The target is a phosphoribosylpyrophosphate synthetase from Bacteroidota, possibly a single domain of it. Its site combines strand residues, several of them hydrophobic, with neighbouring loops that carry acidic side chains. The binder is a nanobody, numbered sequentially along its chain. All structures and effects described here are computational predictions, and none has been tested by experiment.

Target sequence: MKSHEIKEIINQELEGEFDLTNVHGLNLNDCLIEPKKEIYLSSTDESITFELWTVLEESADRSGYKITFDGTDKSFGLGILTDQNKLMDIGTYGTFIETIKGM

Starting nanobody: QVQLQESGGGLVQAGGSLRLSCAVSGSGFIIRSMGWYRQAPGKQREFVASILSGGSTNYRDSVKGRFTISRDNAKNTVYLQMNSLKPEDTAVYYCNAVVGFRDSGSKLNIYWGQGTQVTVSS

A model of the two together, with the target as the first chain:
């Protein structure tokens, strides 16, 4: 799967208006990134890895949560880069919009 | 089903310390991550710190070395120890919990508390 195809999936969910300020006051409008394939460690078993796409960085300093995309089932989830420099998969949330609304 | 209650906010002079607590109540869930956000007047809510179920932590750069997140698994409670407080730390602090439910497979949900005010005077 290519990064352009992931951007198309996100754009289809957004259907025109793209105010990503969620109900909790997080402004995610400038947080989308060019989808980047990365190796995530499972948060339940660090010997297990996943190839996921990082599609959103919550904070400019790369702290906080990331939104991930799994190309195998086309689902979105959450990840986090720990201060020990481990890129951790937290799990699957659902659609892009569902993930944004929960954050 | 999942409810969060923050406590420990208040008024403190610059250089002082506060410890925030966030207790999670409810049943049928597994906590994957807990964290703290803050929102100052006229600003948007921002990430402060998080702790994963395995103990790994992540901090906003501006609070590293001053704030420490920790958890008590037996009480389903997360703490934020805030030292060397500055006026720019003044905000409402919100905790959140990223949880999975046993019956929902691996699908996550995120729950938020109501917030606790921290005011740091100069």
């Amino acid at each position: 799967m290519k990064s352009h195809e992931i951007k198309e999936i996100i754009n289809q969910e957004l259907e025109g208006e793209f105010d990503l300020t969620n109900v909790h006051g997080l402004n995610l409008n400038d947080c989308l990134i060019e989808p980047k394939k990365e190796i995530y460690l499972s948060s339940t078993d660090e010997s297990i890895t996943f190839e996921l796409w990082t599609v959103l960085e919550e904070s400019a300093d790369r702290s906080g949560y990331k939104i991930t995309f799994d190309g195998t089932d086309k689902s979105f989830g959450l990840g986090i880069l720990t201060d020990q420099n481990k890129l951790m998969d937290i799990g699957t949330y659902g659609t892009f919009i569902e993930t944004i609304k929960g954050m | 089903q999942v409810q969060l209650q923050e406590s420990g906010g208040g008024l403190v002079q610059a250089g002082g310390s506060l410890r925030l607590s966030c207790a999670v109540s409810g049943s049928g869930f597994i906590i994957r991550s807990m964290g703290w956000y803050r929102q100052a007047p006229g600003k948007q809510r921002e990430f402060v710190a998080s702790i994963l179920s395995g103990g790994s932590t992540n901090y906003r750069d501006s609070v590293k070395g001053r704030f420490t997140i920790s958890r008590d698994n037996a009480k389903n409670t997360v703490y934020l120890q805030m030292n060397s407080l500055k006026p720019e730390d003044t905000a409402v602090y919100y905790c959140n919990a990223v949880v999975g439910f046993r019956d929902s497979g691996s699908k996550l949900n995120i729950y938020w508390g109501q917030g606790t005010q921290v005011t740091v005077s100069s």

The starting design is the current lead until a variant surpasses it. In its CDR2, N58 lies against target S63 and I80 and hydrogen-bonds to D83 and the backbone of G64 and L81. With N58->A, predicted binding is reduced. Alanine retains only the I80 contact, and new hydrogen bonds elsewhere apparently do not compensate for the missing polar side chain.

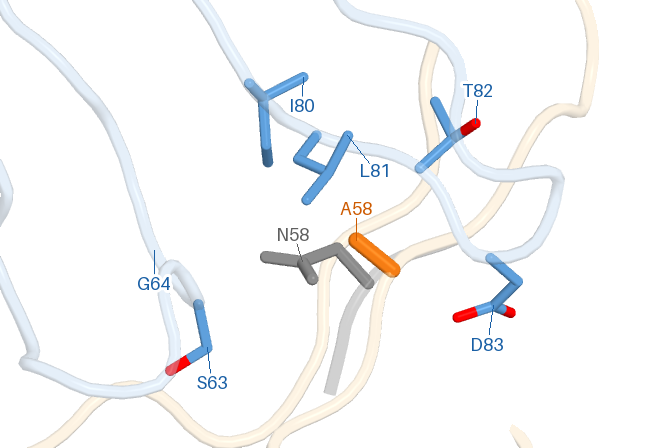
N58->A beside target S63, G64 and I80 to D83, with the old side chain gray, the new one orange and target residues blue. Only one of the repeated predictions is pictured each time, with dashes for its possible hydrogen bonds; the text counts only contacts that most of the models share.

The replacement N109->R alters a CDR3 residue that only grazes target Y93. The modelled interface deteriorates sharply. The nanobody can no longer be placed with confidence, which so marginal a contact does not explain.

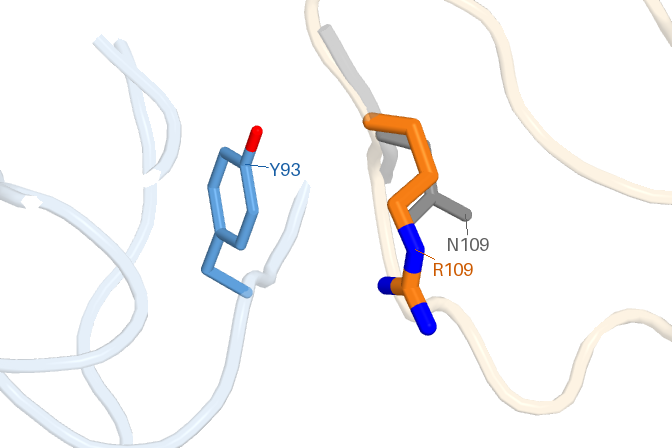
N109->R near target Y93.

Also in CDR3, S106->T adds a methyl group to a residue in faint contact with target T92. A large predicted loss follows. Threonine touches T92 just as lightly, and binder R45 gains a salt bridge to target E58, so the contacts leave the cause unclear.

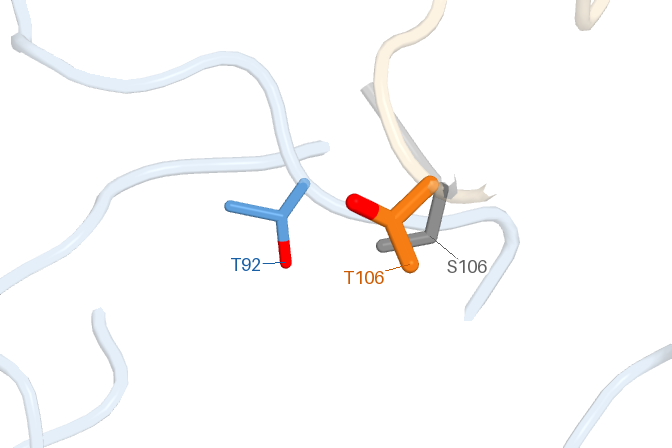
S106->T near target T92.

One variant pairs N58->E, at the CDR2 hydrogen-bonding position, with K107->R, where the CDR3 lysine brushes target T92 and Y93. Predicted affinity decreases greatly. No reliable binding arrangement emerges, and the variant cannot show which replacement is responsible.

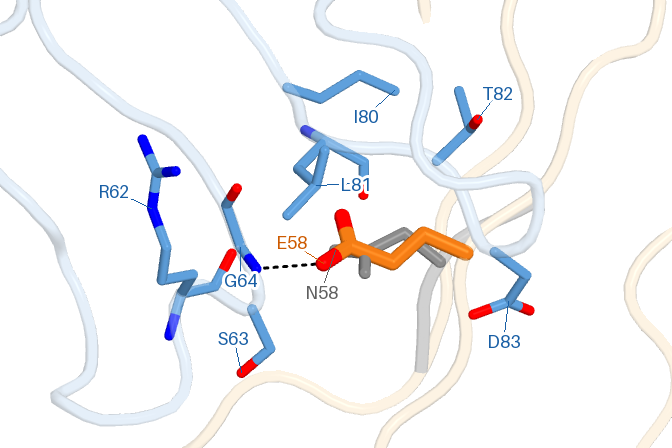
N58->E beside target R62 to G64 and I80 to D83.

Y59->R changes a CDR2 residue that hydrogen-bonds to target D83 through its backbone. Predicted binding is essentially unchanged. Arginine keeps that bond and adds a salt bridge to D83, whose attraction may be offset by the cost of taking both charges out of water.

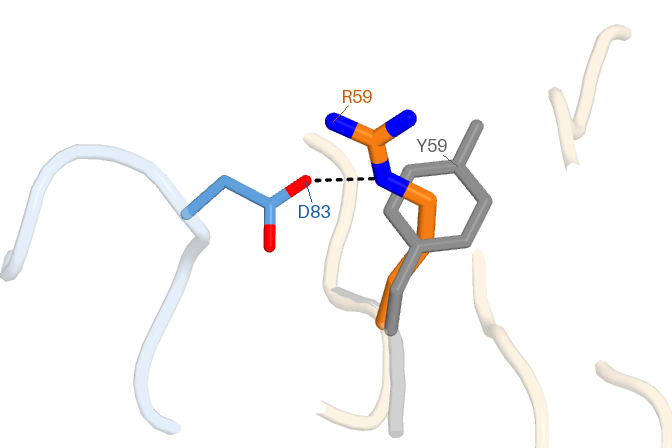
Y59->R beside target D83.

N109->S and I110->L are made together in CDR3, where the asparagine skims target Y93 and the isoleucine nestles among L78, Y93, G102 and M103. The pair is expected to reduce affinity severely. Neither new residue holds a stable contact with the target. Leucine branches differently and may fit this patch poorly, but the serine could also be responsible.

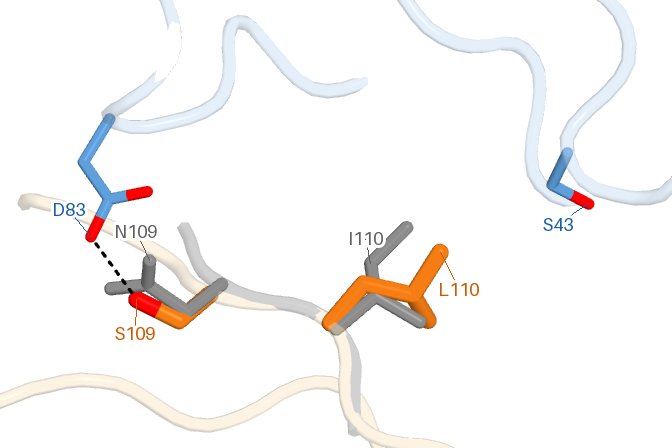
I110->L and N109->S with target S43 and D83, the earlier binder superimposed on the variant's pose.

I110->E alone introduces a charge at the position that meets target L78, Y93, G102 and M103. The predicted loss is large. Glutamate still reaches G102 and M103, hydrogen-bonding to the M103 backbone, but gives up L78 and Y93, while binder W112 loses its hold on G102 and M103. A carboxylate is probably a poor substitute for hydrophobic packing here.

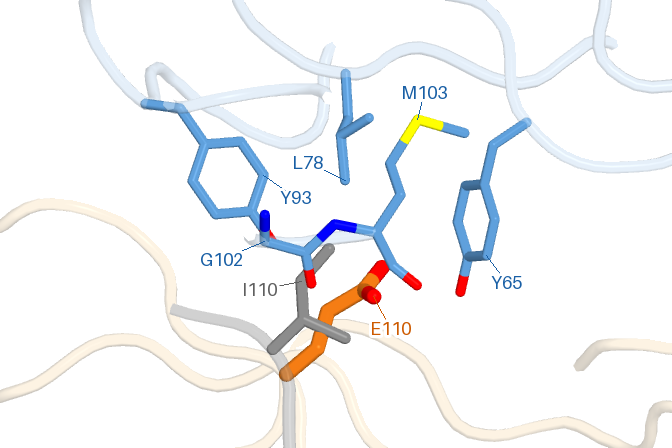
I110->E among target Y65, L78, Y93, G102 and M103.

Another variant combines S33->L with L108->N. In CDR1, S33 touches and hydrogen-bonds to target Y65; in CDR3, L108 covers target L78 and I90 to Y93 and pairs its backbone with that of T92. The modelled interface deteriorates markedly, leaving no dependable placement. A polar amide may suit the largely hydrophobic surroundings of position 108 poorly, although its effect is not isolated.

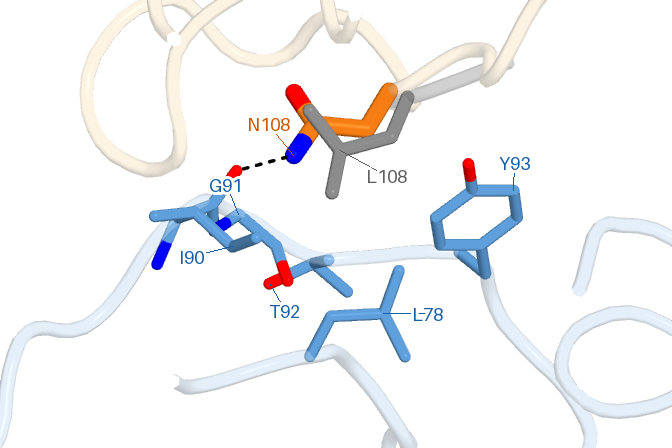
L108->N beside target L78 and I90 to Y93.

T57->H replaces a CDR2 residue joined to target D83 by a backbone-to-backbone hydrogen bond. Predicted affinity decreases steeply. The bond survives and binder K64 gains a salt bridge to D83, so the contacts offer no explanation.

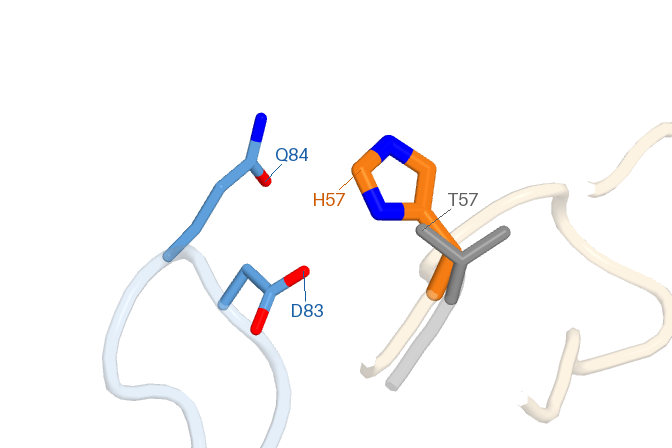
T57->H beside target D83 and Q84.

S50->F puts an aromatic ring where a CDR2 serine barely reaches target Y65 and I80. Predicted binding is strongly reduced. The model finds no convincing complex, plausibly because the space beside these residues is too small for the ring.

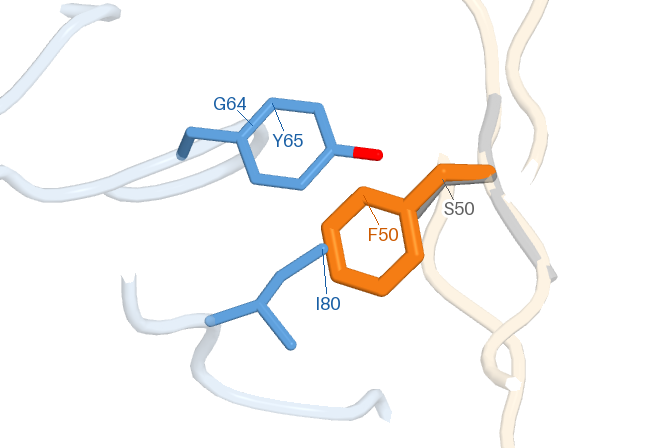
S50->F near target G64, Y65 and I80, with the variant superimposed on the earlier design's pose.

N58->E is now paired with L108->V, changing both the asparagine that bonds to target G64, L81 and D83 and the leucine spread over L78 and I90 to Y93. The modelled interface improves, and this variant becomes the current lead, carrying both replacements forward. Glutamate keeps the S63 contact and the bond to the G64 backbone, while valine rests on G91 and preserves the backbone pairing with T92.

Both residues touch less than their predecessors, so the benefit may come from a resettling of the interface. Binder R32 reaches target T44, binder K64 forms a salt bridge with D83, and binder N96 hydrogen-bonds to Y65 as binder S33 ceases to. Neither replacement can be credited alone, but the earlier loss with N58->E evidently depended on its context, which included K107->R.

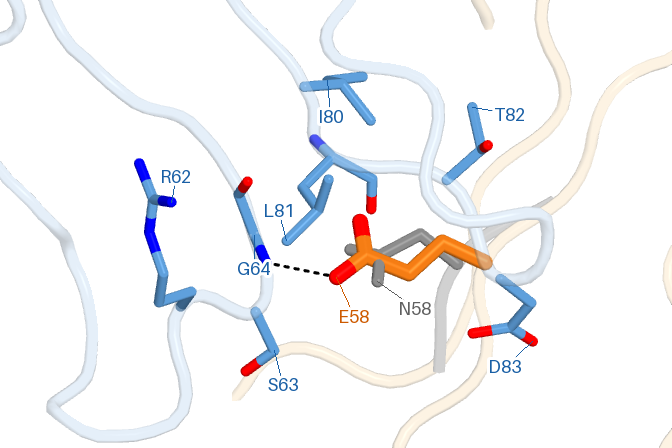
N58->E beside target R62 to G64 and I80 to D83.

In the current lead, S33 makes only glancing contact with target Y65, I80 and I90. S33->L, this time alone, yields a predicted gain, and the variant becomes the current lead. Leucine packs against these same residues, probably filling a hydrophobic space that serine left open. Binder L52 shifts from I90 to I80, and binder I110 gains contact with Y65. The earlier loss with S33->L may therefore reflect L108->N or the different background.

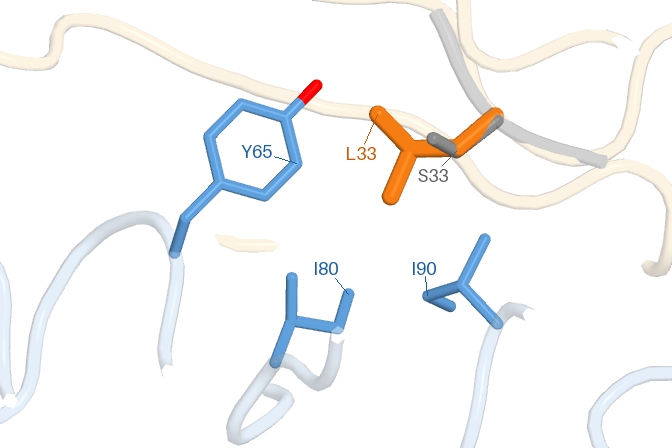
S33->L among target Y65, I80 and I90.

L52->F enlarges the CDR2 side chain resting on target I80 and M88. This is expected to reduce affinity substantially. Phenylalanine keeps those contacts and adds T82, so lost packing is not the evident cause; the rigid ring may instead strain the fit.

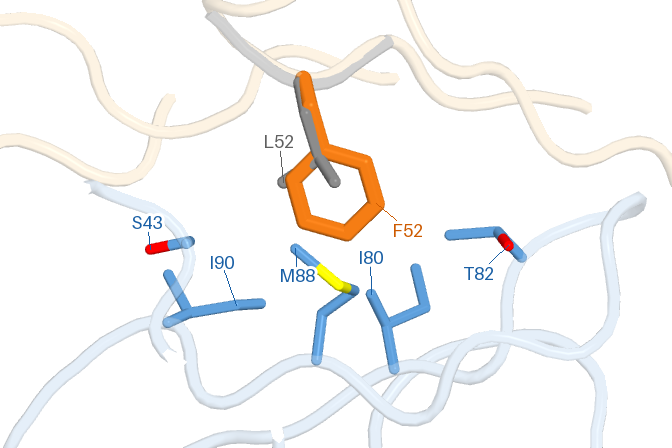
L52->F near target S43, I80, T82, M88 and I90.

S50->N and T57->I together alter the serine that grazes target I80 and the threonine whose backbone pairs with D83. Predicted affinity stays about level, and the current lead is retained. Asparagine also hardly touches I80, and isoleucine preserves the backbone bond. Isoleucine shares threonine's branching next to the backbone, which may explain why it is tolerated where histidine was not.

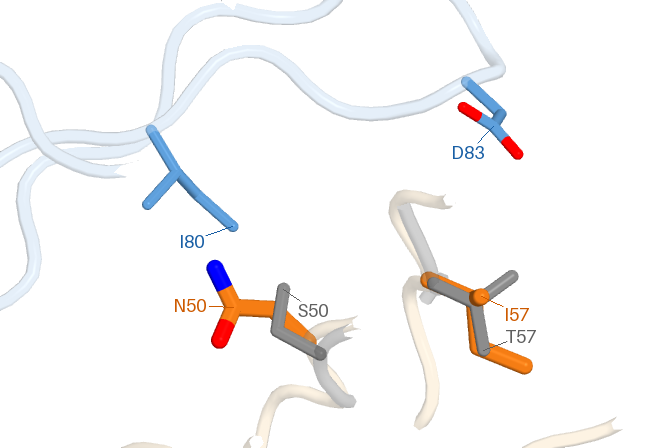
T57->I and S50->N near target I80 and D83.

T57->R is combined with V108->A, at residues whose backbones pair with target D83 and T92 respectively, the valine also touching G91. The result is a large predicted loss. These contacts persist, but binder R32 leaves target T44, binder I110 leaves Y65, and binder D61 comes close to the like-charged target D61. Both replacements remove branching that favors an extended backbone, so either could be responsible.

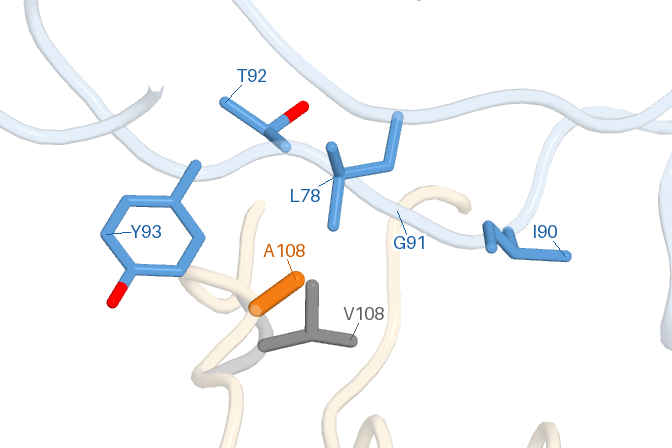
V108->A beside target L78 and I90 to Y93.

L52->I substitutes an isomer for the leucine on target I80 and M88. Predicted binding is effectively unchanged, so leucine stays. Isoleucine keeps both contacts, and binder S56 gains one with T82, suggesting that a medium-sized aliphatic side chain suffices here.

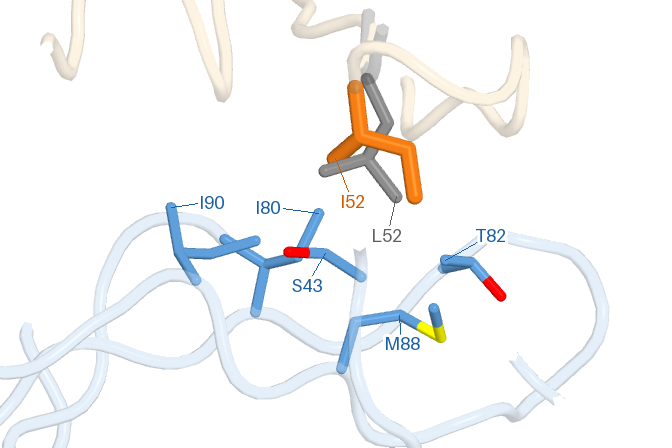
L52->I near target S43, I80, T82, M88 and I90.

The best design overall carries S33->L, N58->E and L108->V. Its interface is modelled with confidence, and its predicted binding is greatly improved over the start.

Final nanobody: QVQLQESGGGLVQAGGSLRLSCAVSGSGFIIRLMGWYRQAPGKQREFVASILSGGSTEYRDSVKGRFTISRDNAKNTVYLQMNSLKPEDTAVYYCNAVVGFRDSGSKVNIYWGQGTQVTVSS

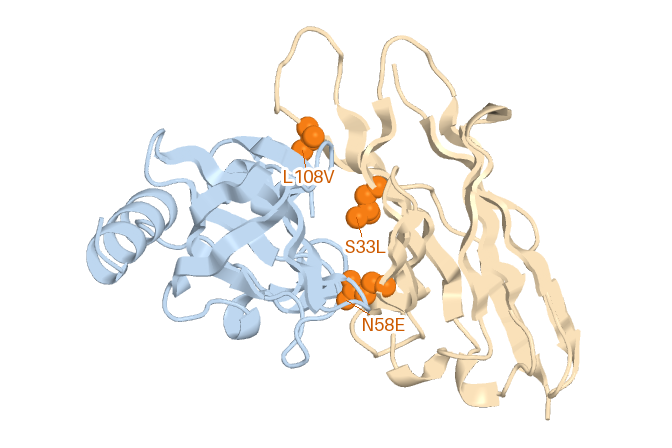
The final complex, with the target pale blue, the binder pale orange and side chains that differ from the start as orange spheres.

Against this target, the predictions favor aliphatic side chains of fitting size over the hydrophobic face formed by Y65, L78, I80, M88, I90 and Y93. In the binder, this means leucine at 33, leucine or isoleucine at 52, and isoleucine at 110, supported by V98 and W112. Backbone hydrogen bonds flank this core, from positions 57 and 59 to target D83 and from 108 to target T92. Threonine or isoleucine suits 57, and valine at 108 is favored together with glutamate at 58, which bonds to the target G64 backbone. Binder Y37 and R45 engage target E58, and binder K64 pairs with D83.

The predictions disfavor phenylalanine at 50 or 52, histidine at 57, alanine at 58 and a negative charge at 110. An added salt bridge does not by itself increase predicted affinity. Positions 106 and 109 are best left as serine and asparagine, since even lightly touching CDR3 residues can be sensitive to replacement.